Interviewer: What surface of the target does the binder cover?

Designer: The site is a patch of beta strands and neighbouring loops on a Hydrotalea lipoprotein. All structures and binding outcomes here are computational predictions, presumably reasonable guesses rather than measured results.

Interviewer: The target is: MKAKILMIFCLTGLIAGCSKNKYTTQPQLSLKSVSRTVVAKGQTLSFNIEFTDKEGDVQDSMWIQKVSKVCPTSPIANFTINFQVPNFPSTKNLKGNFDINFINNVTGTGYYYITGCGNVPDTCYFRFVLKDLAGHTSDTLVSPNIVLLP

The starting nanobody, numbered sequentially, is: QVQLQESGGGLVQAGGSLRLSCAASEHTDSIVAMGWFRQAPGKEREFVAAISLIFRSTYYADSVKGRFTISRDNAKRTQYLQMSSLKPEDTAVYYCAAKVKRDGRSDLGDFDYWGQGTQVTVSS

Modelled complex:
């Protein structure tokens, strides 16, 4: 069964001509919110990540890595995913948000399935990198520690 | 297609140092990680080190941690494995590997392209 990432891409709107040299050529990421840091079985885990870019050419890819502190060699608990950012027109000084949604330890929900370290809680974190069309990558955004309950 | 060329192998005494190089072909824009593996005679190929070009992070097998360092020169499309405090048990053929971009899920151990290997021999 193929699980697809259910990603809701939201642009906060274009403020054309309102900012002069406000953003950098390297895309920037910041974590606006995390839905929760202790995630029971069947609960969602949602990240809202703000991005900015001077050229607005962020439509290459978003990269996400989950890293377990508890079972660091488990391929189920540790993975990388990437997806293409939706193709929209580039504008200068672009600002927007990614809503990234996971669900802990249940399948068949339409959310991207994650799981931890079997029968013990998994203390983990997520890394995020945005790559623009010119090949620039953001600095790595690192989430707070997240505990996935079995 | 990505073509990988290793160099820098050879004979070295225990406690010595050696630097391996791996150059990648002109399709480097699709490469997202590079790695080193090794295989001693009669043994399975084992992971040594990797570098993620996306997350700018390095990974090491426990057996080499603190002695080996992976690095990359992006302008030359070349990765390096600096090996220090070499032991006879490091004797193996060392392979360079590359992971290319693909949509969806992957783990650190999924490499798509492999070099031909370079021999490292550590004498006592």
């Amino acid at each position: 069964m193929k699980a697809k990432i259910l990603m809701i891409f939201c642009l906060t709107g274009l403020i054309a001509g309102c900012s002069k040299n406000k953003y950098t050529t390297q895309p920037q990421l910041s974590l606006k919110s995390v839905s929760r840091t202790v995630v029971a079985k069947g609960q969602t885990l949602s990240f809202n990540i703000e991005f900015t870019d001077k050229e607005g050419d962020v439509q290459d890819s978003m990269w996400i890595q989950k890293v377990s502190k508890v079972c660091p060699t488990s391929p189920i608990a540790n993975f990388t995913i990437n997806f293409q950012v939706p193709n929209f027109p580039s504008t200068k000084n672009l600002k927007g948000n990614f809503d990234i949604n996971f669900i802990n330890n249940v399948t068949g929900t339409g959310y991207y399935y994650i799981t931890g370290c079997g029968n013990v809680p998994d203390t983990c974190y997520f890394r995020f990198v945005l790559k623009d069309l010119a090949g620039h990558t953001s600095d790595t955004l690192v989430s707070p520690n997240i505990v996935l309950l079995p | 297609q990505v073509q990988l060329q290793e160099s820098g192998g050879g004979l070295v005494q225990a406690g010595g140092s050696l630097r391996l190089s791996c150059a990648a072909s002109e399709h480097t824009d699709s490469i997202v990680a590079m790695g080193w593996f090794r295989q001693a005679p009669g043994k399975e190929r084992e992971f040594v080190a990797a570098i993620s070009l996306i997350f700018r992070s390095t990974y090491y097998a426990d057996s080499v941690k603190g002695r080996f360092t992976i690095s990359r020169d992006n302008a030359k499309r070349t990765q390096y494995l600096q090996m220090s405090s070499l032991k006879p048990e490091d004797t193996a053929v060392y392979y360079c590997a590359a992971k290319v971009k693909r949509d969806g899920r992957s783990d650190l151990g999924d490499f798509d392209y492999w070099g031909q290997g370079t021999q490292v021999t550590v004498s006592s």

The first design pairs R56L in CDR2 with R105Y in CDR3. Neither arginine has known contacts, since the starting nanobody cannot be placed reliably. Would the pair make it better?

Designer: Probably not; it looks worse. The placement stays uncertain, and neither mutation can be blamed individually.

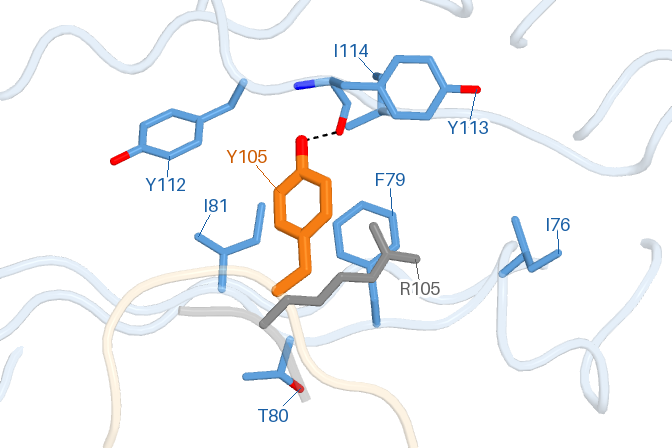
R105Y near target Phe79, Ile81 and Tyr112, with the old side chain gray, the new one orange and target residues blue. In every panel, a dashed line is a polar contact in that particular model; the text goes by what most predictions agree on, which may be fewer bonds.

Interviewer: Phe55 in CDR2 has no known partners either. How would binding shift with F55Y?

Designer: It would likely weaken. With neither version docked convincingly, contacts cannot say why.

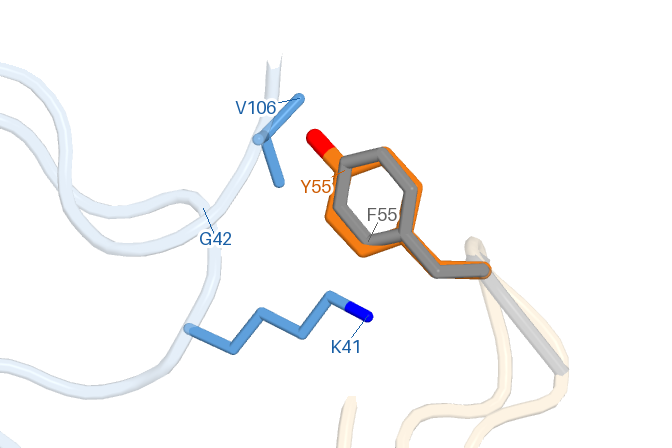
F55Y near target Lys41, Gly42 and Val106, with the old binder laid onto the new pose.

Interviewer: Tyr59, also in CDR2, is equally unplaced. Is Y59E an upgrade or a downgrade?

Designer: A predicted upgrade, and the new running best. The binder now docks, with Glu59 forming a salt bridge to target Arg127. The opposite charges plausibly help orient it.

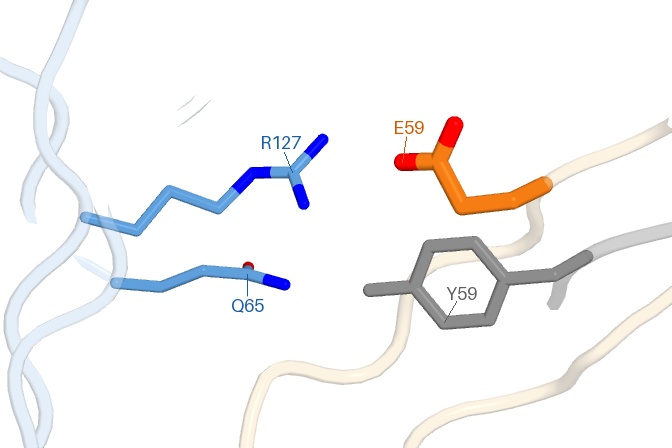
Y59E with target Gln65 and Arg127.

Interviewer: Binder Arg105 now hydrogen-bonds to the backbone of target Pro75 and Ile76 and rests against Phe79 and Ile81. I can only afford improvements. Does R105W qualify?

Designer: It doesn't; predicted binding goes down. Trp105 touches target Phe79 and Lys2 but loses both hydrogen bonds, which the ring apparently cannot make up for in this setting.

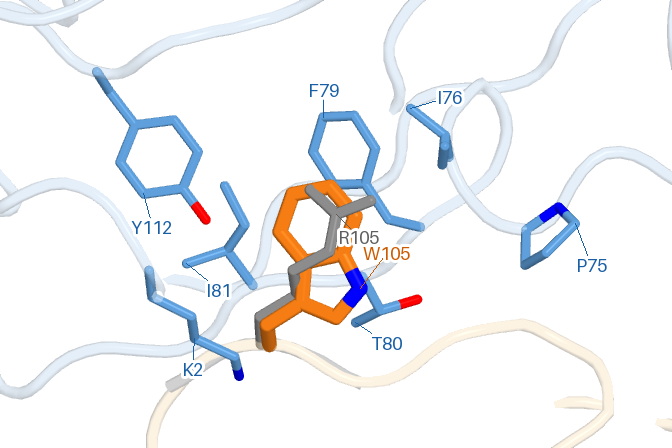
R105W with target Lys2, Pro75, Ile76, Phe79 and Ile81.

Interviewer: Binder Phe55 now nestles among target Trp63, Ile64, Gln65, Thr80, Arg127 and Val129, its backbone hydrogen-bonded to Thr140. Weaker or stronger with F55Y this time?

Designer: Much weaker, by prediction, and the docking becomes unreliable. This snug pocket may have neither room nor a partner for the added hydroxyl.

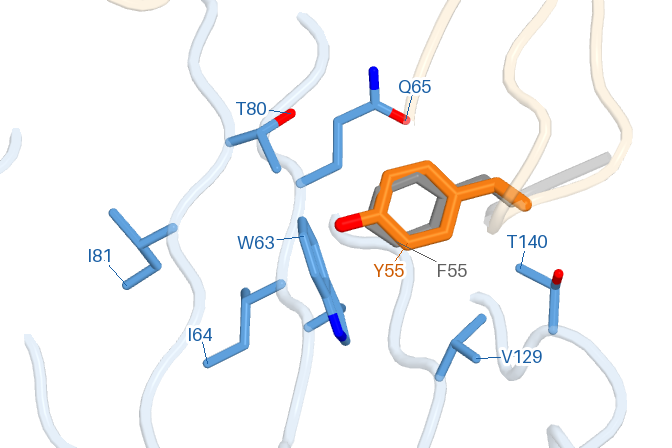
F55Y laid onto the earlier pose, among target Trp63, Ile64, Gln65, Thr80 and Val129.

Interviewer: Asp103 in CDR3 only grazes target Asn82. Would D103S make the binder better?

Designer: Probably not; it looks about unchanged, so Asp103 stays. Serine grazes Asn82 too, suggesting that this side chain contributes little, although binder Arg105 loses its contacts with target Pro75 and Ile81.

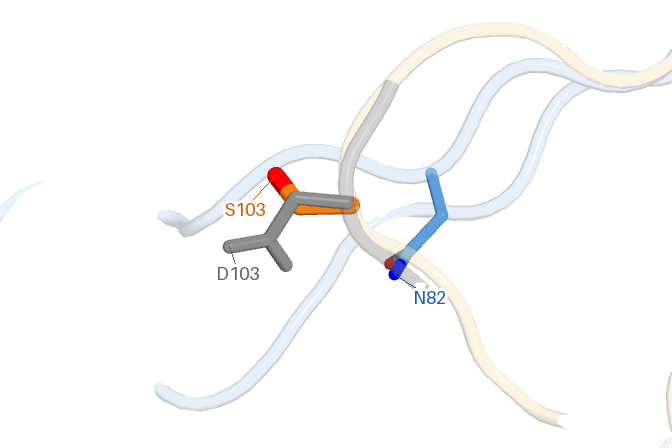
D103S beside target Asn82.

Interviewer: Gly109 in CDR3 has no lasting contact with the target. How would binding shift with G109R?

Designer: It would probably strengthen, making this the running best. Arg109 merely brushes target Pro72 and Thr73, but binder Leu108 gains contact with target Gln65 and Phe79. Meanwhile, the binder's Glu59 salt bridge and Arg105's bond to target Pro75 disappear. The benefit may come from the loop resettling.

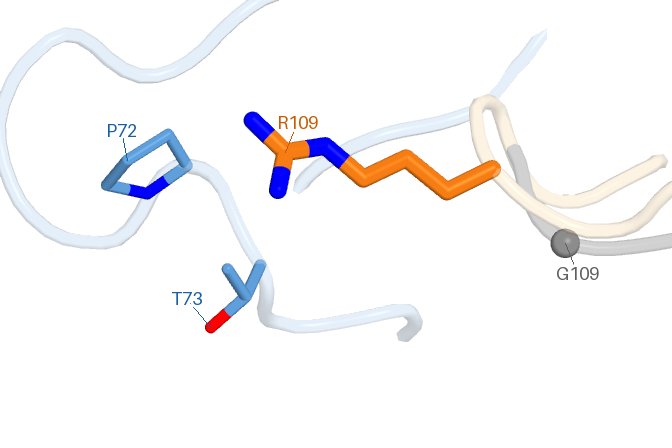
G109R near target Pro72 and Thr73.

Interviewer: Ser57 in CDR2 hydrogen-bonds to target Arg127. Is S57L an upgrade or a downgrade?

Designer: A predicted downgrade. Leucine leans on Arg127 without that bond. Binder Lys101 gains a salt bridge to target Asp60, but binder Phe55 loses touch with target Phe128. The extra bulk may nudge CDR2 out of place.

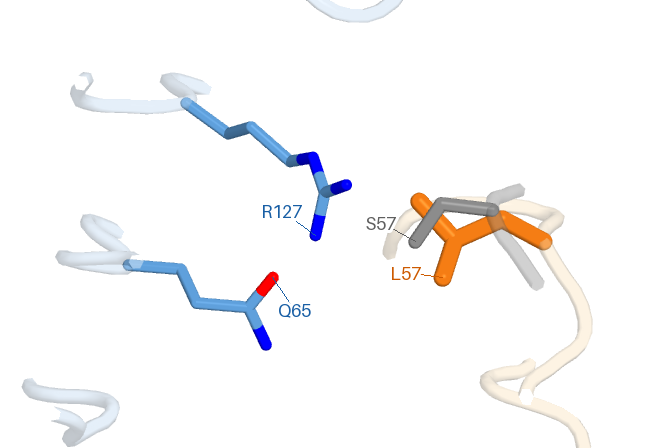
S57L with target Gln65 and Arg127.

Interviewer: Binder Leu108 lies against target Gln65, Asn78 and Phe79. Does L108N earn a place in my budget?

Designer: It does; predicted binding goes up, and it becomes the running best. Asn108 keeps those contacts and hydrogen-bonds to target Gln65 and Thr80, and to the backbone of Lys66, Asn78 and Thr80. Binder Arg105 also gains a bond to target Tyr113's backbone. Asparagine is close to leucine in size, but its amide donates and accepts hydrogen bonds, which likely suits this polar spot.

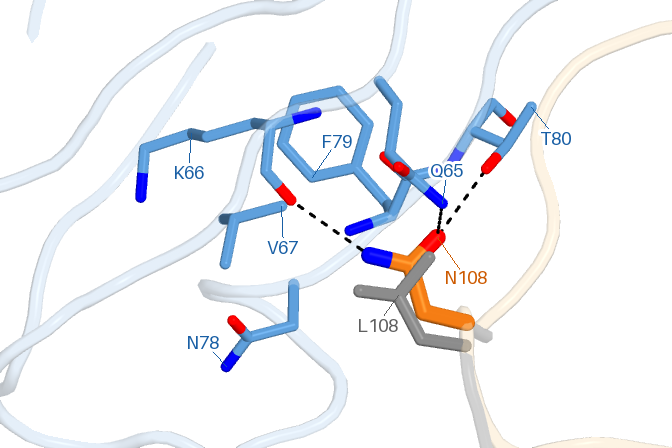
L108N with target Gln65, Lys66, Asn78, Phe79 and Thr80.

Interviewer: Next come S57A and R105W together. Binder Ser57 bonds to target Arg127, while binder Arg105 bonds to the backbone of target Ile76 and Tyr113 and touches Phe79 and Tyr112. Weaker or stronger?

Designer: Stronger in the model, so both join the running best. Ala57 sits against target Arg127, and Trp105 against the hydrophobic Phe79 and Ile81. R105W alone looked worse earlier, so either alanine carries the gain or the altered binder now accommodates tryptophan. This design cannot separate the two.

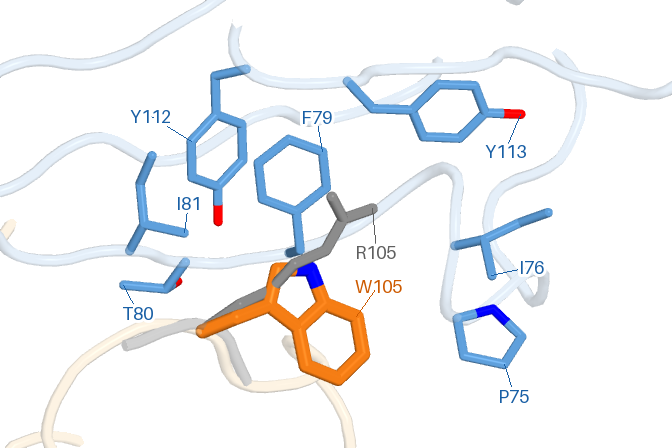
R105W with target Ile76, Phe79, Ile81, Tyr112 and Tyr113.

Interviewer: Binder Arg109 just skims target Pro72 and Thr73. Would R109K make the binder better?

Designer: Probably not; it looks far worse. Lysine still skims Pro72, and binder Phe55 loses its packing against target Thr140. Positive charge alone seems insufficient, but such light contacts do not explain so large a drop.

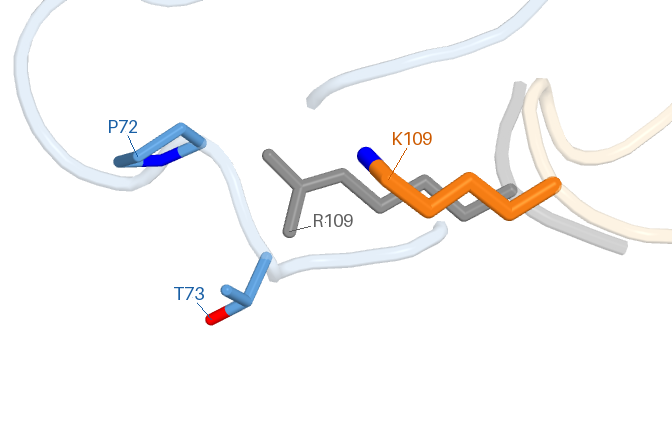
R109K near target Pro72 and Thr73.

Interviewer: Binder Ala57 rests on target Arg127. How would binding shift with A57W?

Designer: It would likely weaken sharply. Tryptophan still touches Arg127 and gains no other partner. Taken with the leucine result, that suggests room for only a small side chain.

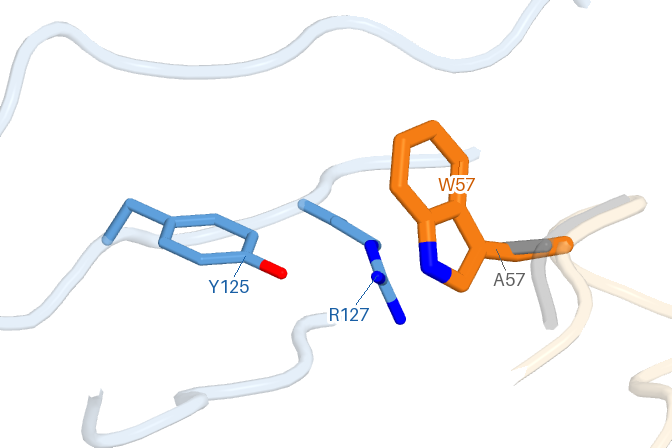
A57W with target Tyr125 and Arg127.

Interviewer: Ile54 in CDR2 presses against target Trp63 and Val129. Is I54R an upgrade or a downgrade?

Designer: A large predicted downgrade, with no dependable docking left. A long, charged side chain probably fits poorly on that hydrophobic pair.

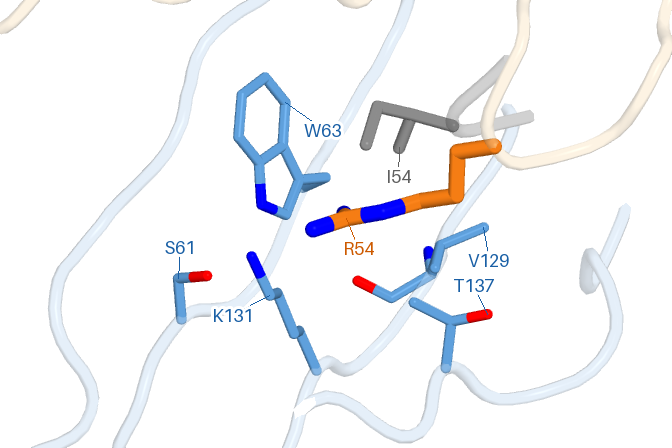
I54R laid onto the earlier pose, near target Trp63, Val129 and Lys131.

Interviewer: Binder Glu59 no longer holds any steady contact. Is reverting it with E59Y worth my budget?

Designer: No; predicted binding falls steeply, and the placement becomes uncertain again. A lost salt bridge cannot explain this, as it was already gone. Perhaps negative charge near target Arg127 still helps, or tyrosine gets in the way.

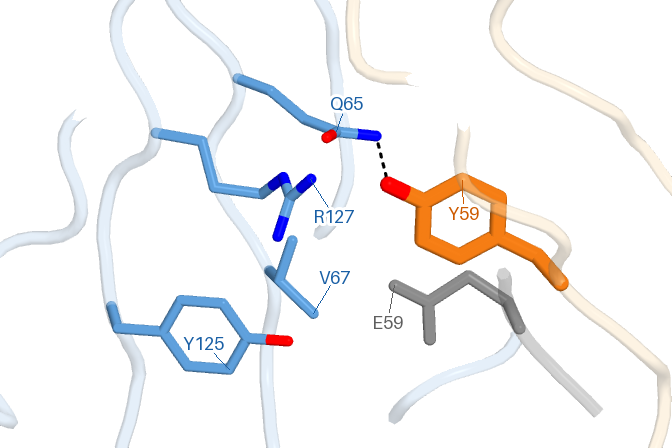
E59Y with target Gln65, Val67, Tyr125 and Arg127.

Interviewer: Gly104 in CDR3 shares a backbone-to-backbone hydrogen bond with target Asn82. Weaker or stronger with G104L?

Designer: Predicted to be much weaker. Leucine keeps that bond and adds packing against Asn82, but binder Arg102 loses its own backbone bond to that residue. The loop may need glycine's flexibility to make both.

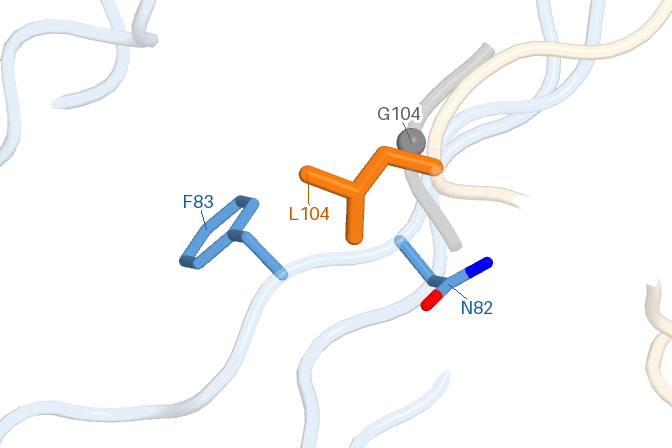
G104L with target Asn82 and Phe83.

Interviewer: Back to binder Ile54, on target Trp63 and Val129. Would I54L make the binder better?

Designer: Probably not; it looks far worse, and the model can no longer place the binder with confidence. Leucine is similarly hydrophobic, so isoleucine's shape, branched near the backbone, seems to matter too.

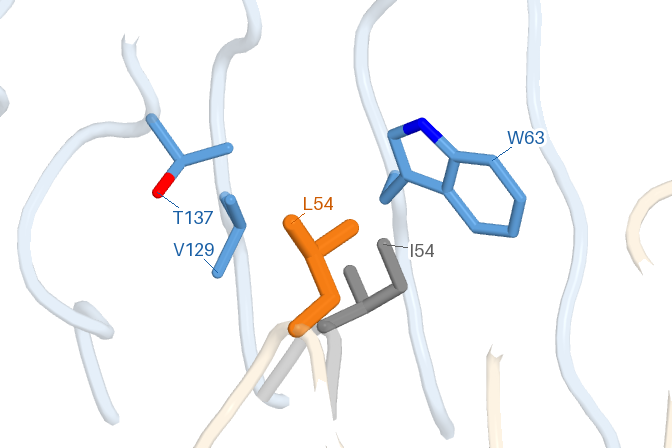
I54L laid onto the earlier pose, near target Trp63, Val129 and Thr137.

Interviewer: Which design comes out best overall?

Designer: The one carrying S57A, Y59E, R105W, L108N and G109R. It docks confidently and is predicted to bind far better than the start.

Its sequence is: QVQLQESGGGLVQAGGSLRLSCAASEHTDSIVAMGWFRQAPGKEREFVAAISLIFRATEYADSVKGRFTISRDNAKRTQYLQMSSLKPEDTAVYYCAAKVKRDGWSDNRDFDYWGQGTQVTVSS

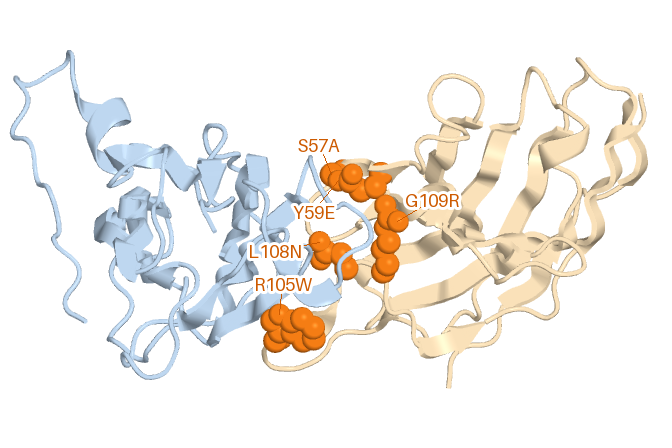
The final complex, with the target pale blue, the binder pale orange and side chains that differ from the start as orange spheres.

Interviewer: So what does this target want from a binder?

Designer: The predictions favor a hydrophobic anchor in CDR2: Ile54 on target Trp63 and Val129, and Phe55 in the adjoining pocket. Beside them, they favor a small residue at binder position 57 and glutamate at 59.

In CDR3, they favor backbone bonds from Arg102 and Gly104 to target Asn82 and from Ser106 to target Thr80, plus Asn108's amide near target Gln65 and Thr80. Binder Arg109 is preferred for unclear reasons, while Trp105 on target Phe79 and Ile81 has support only alongside the other mutations.

They argue against bulk at binder positions 57 and 104, tyrosine at 59, and even the conservative-looking I54L, F55Y and R109K.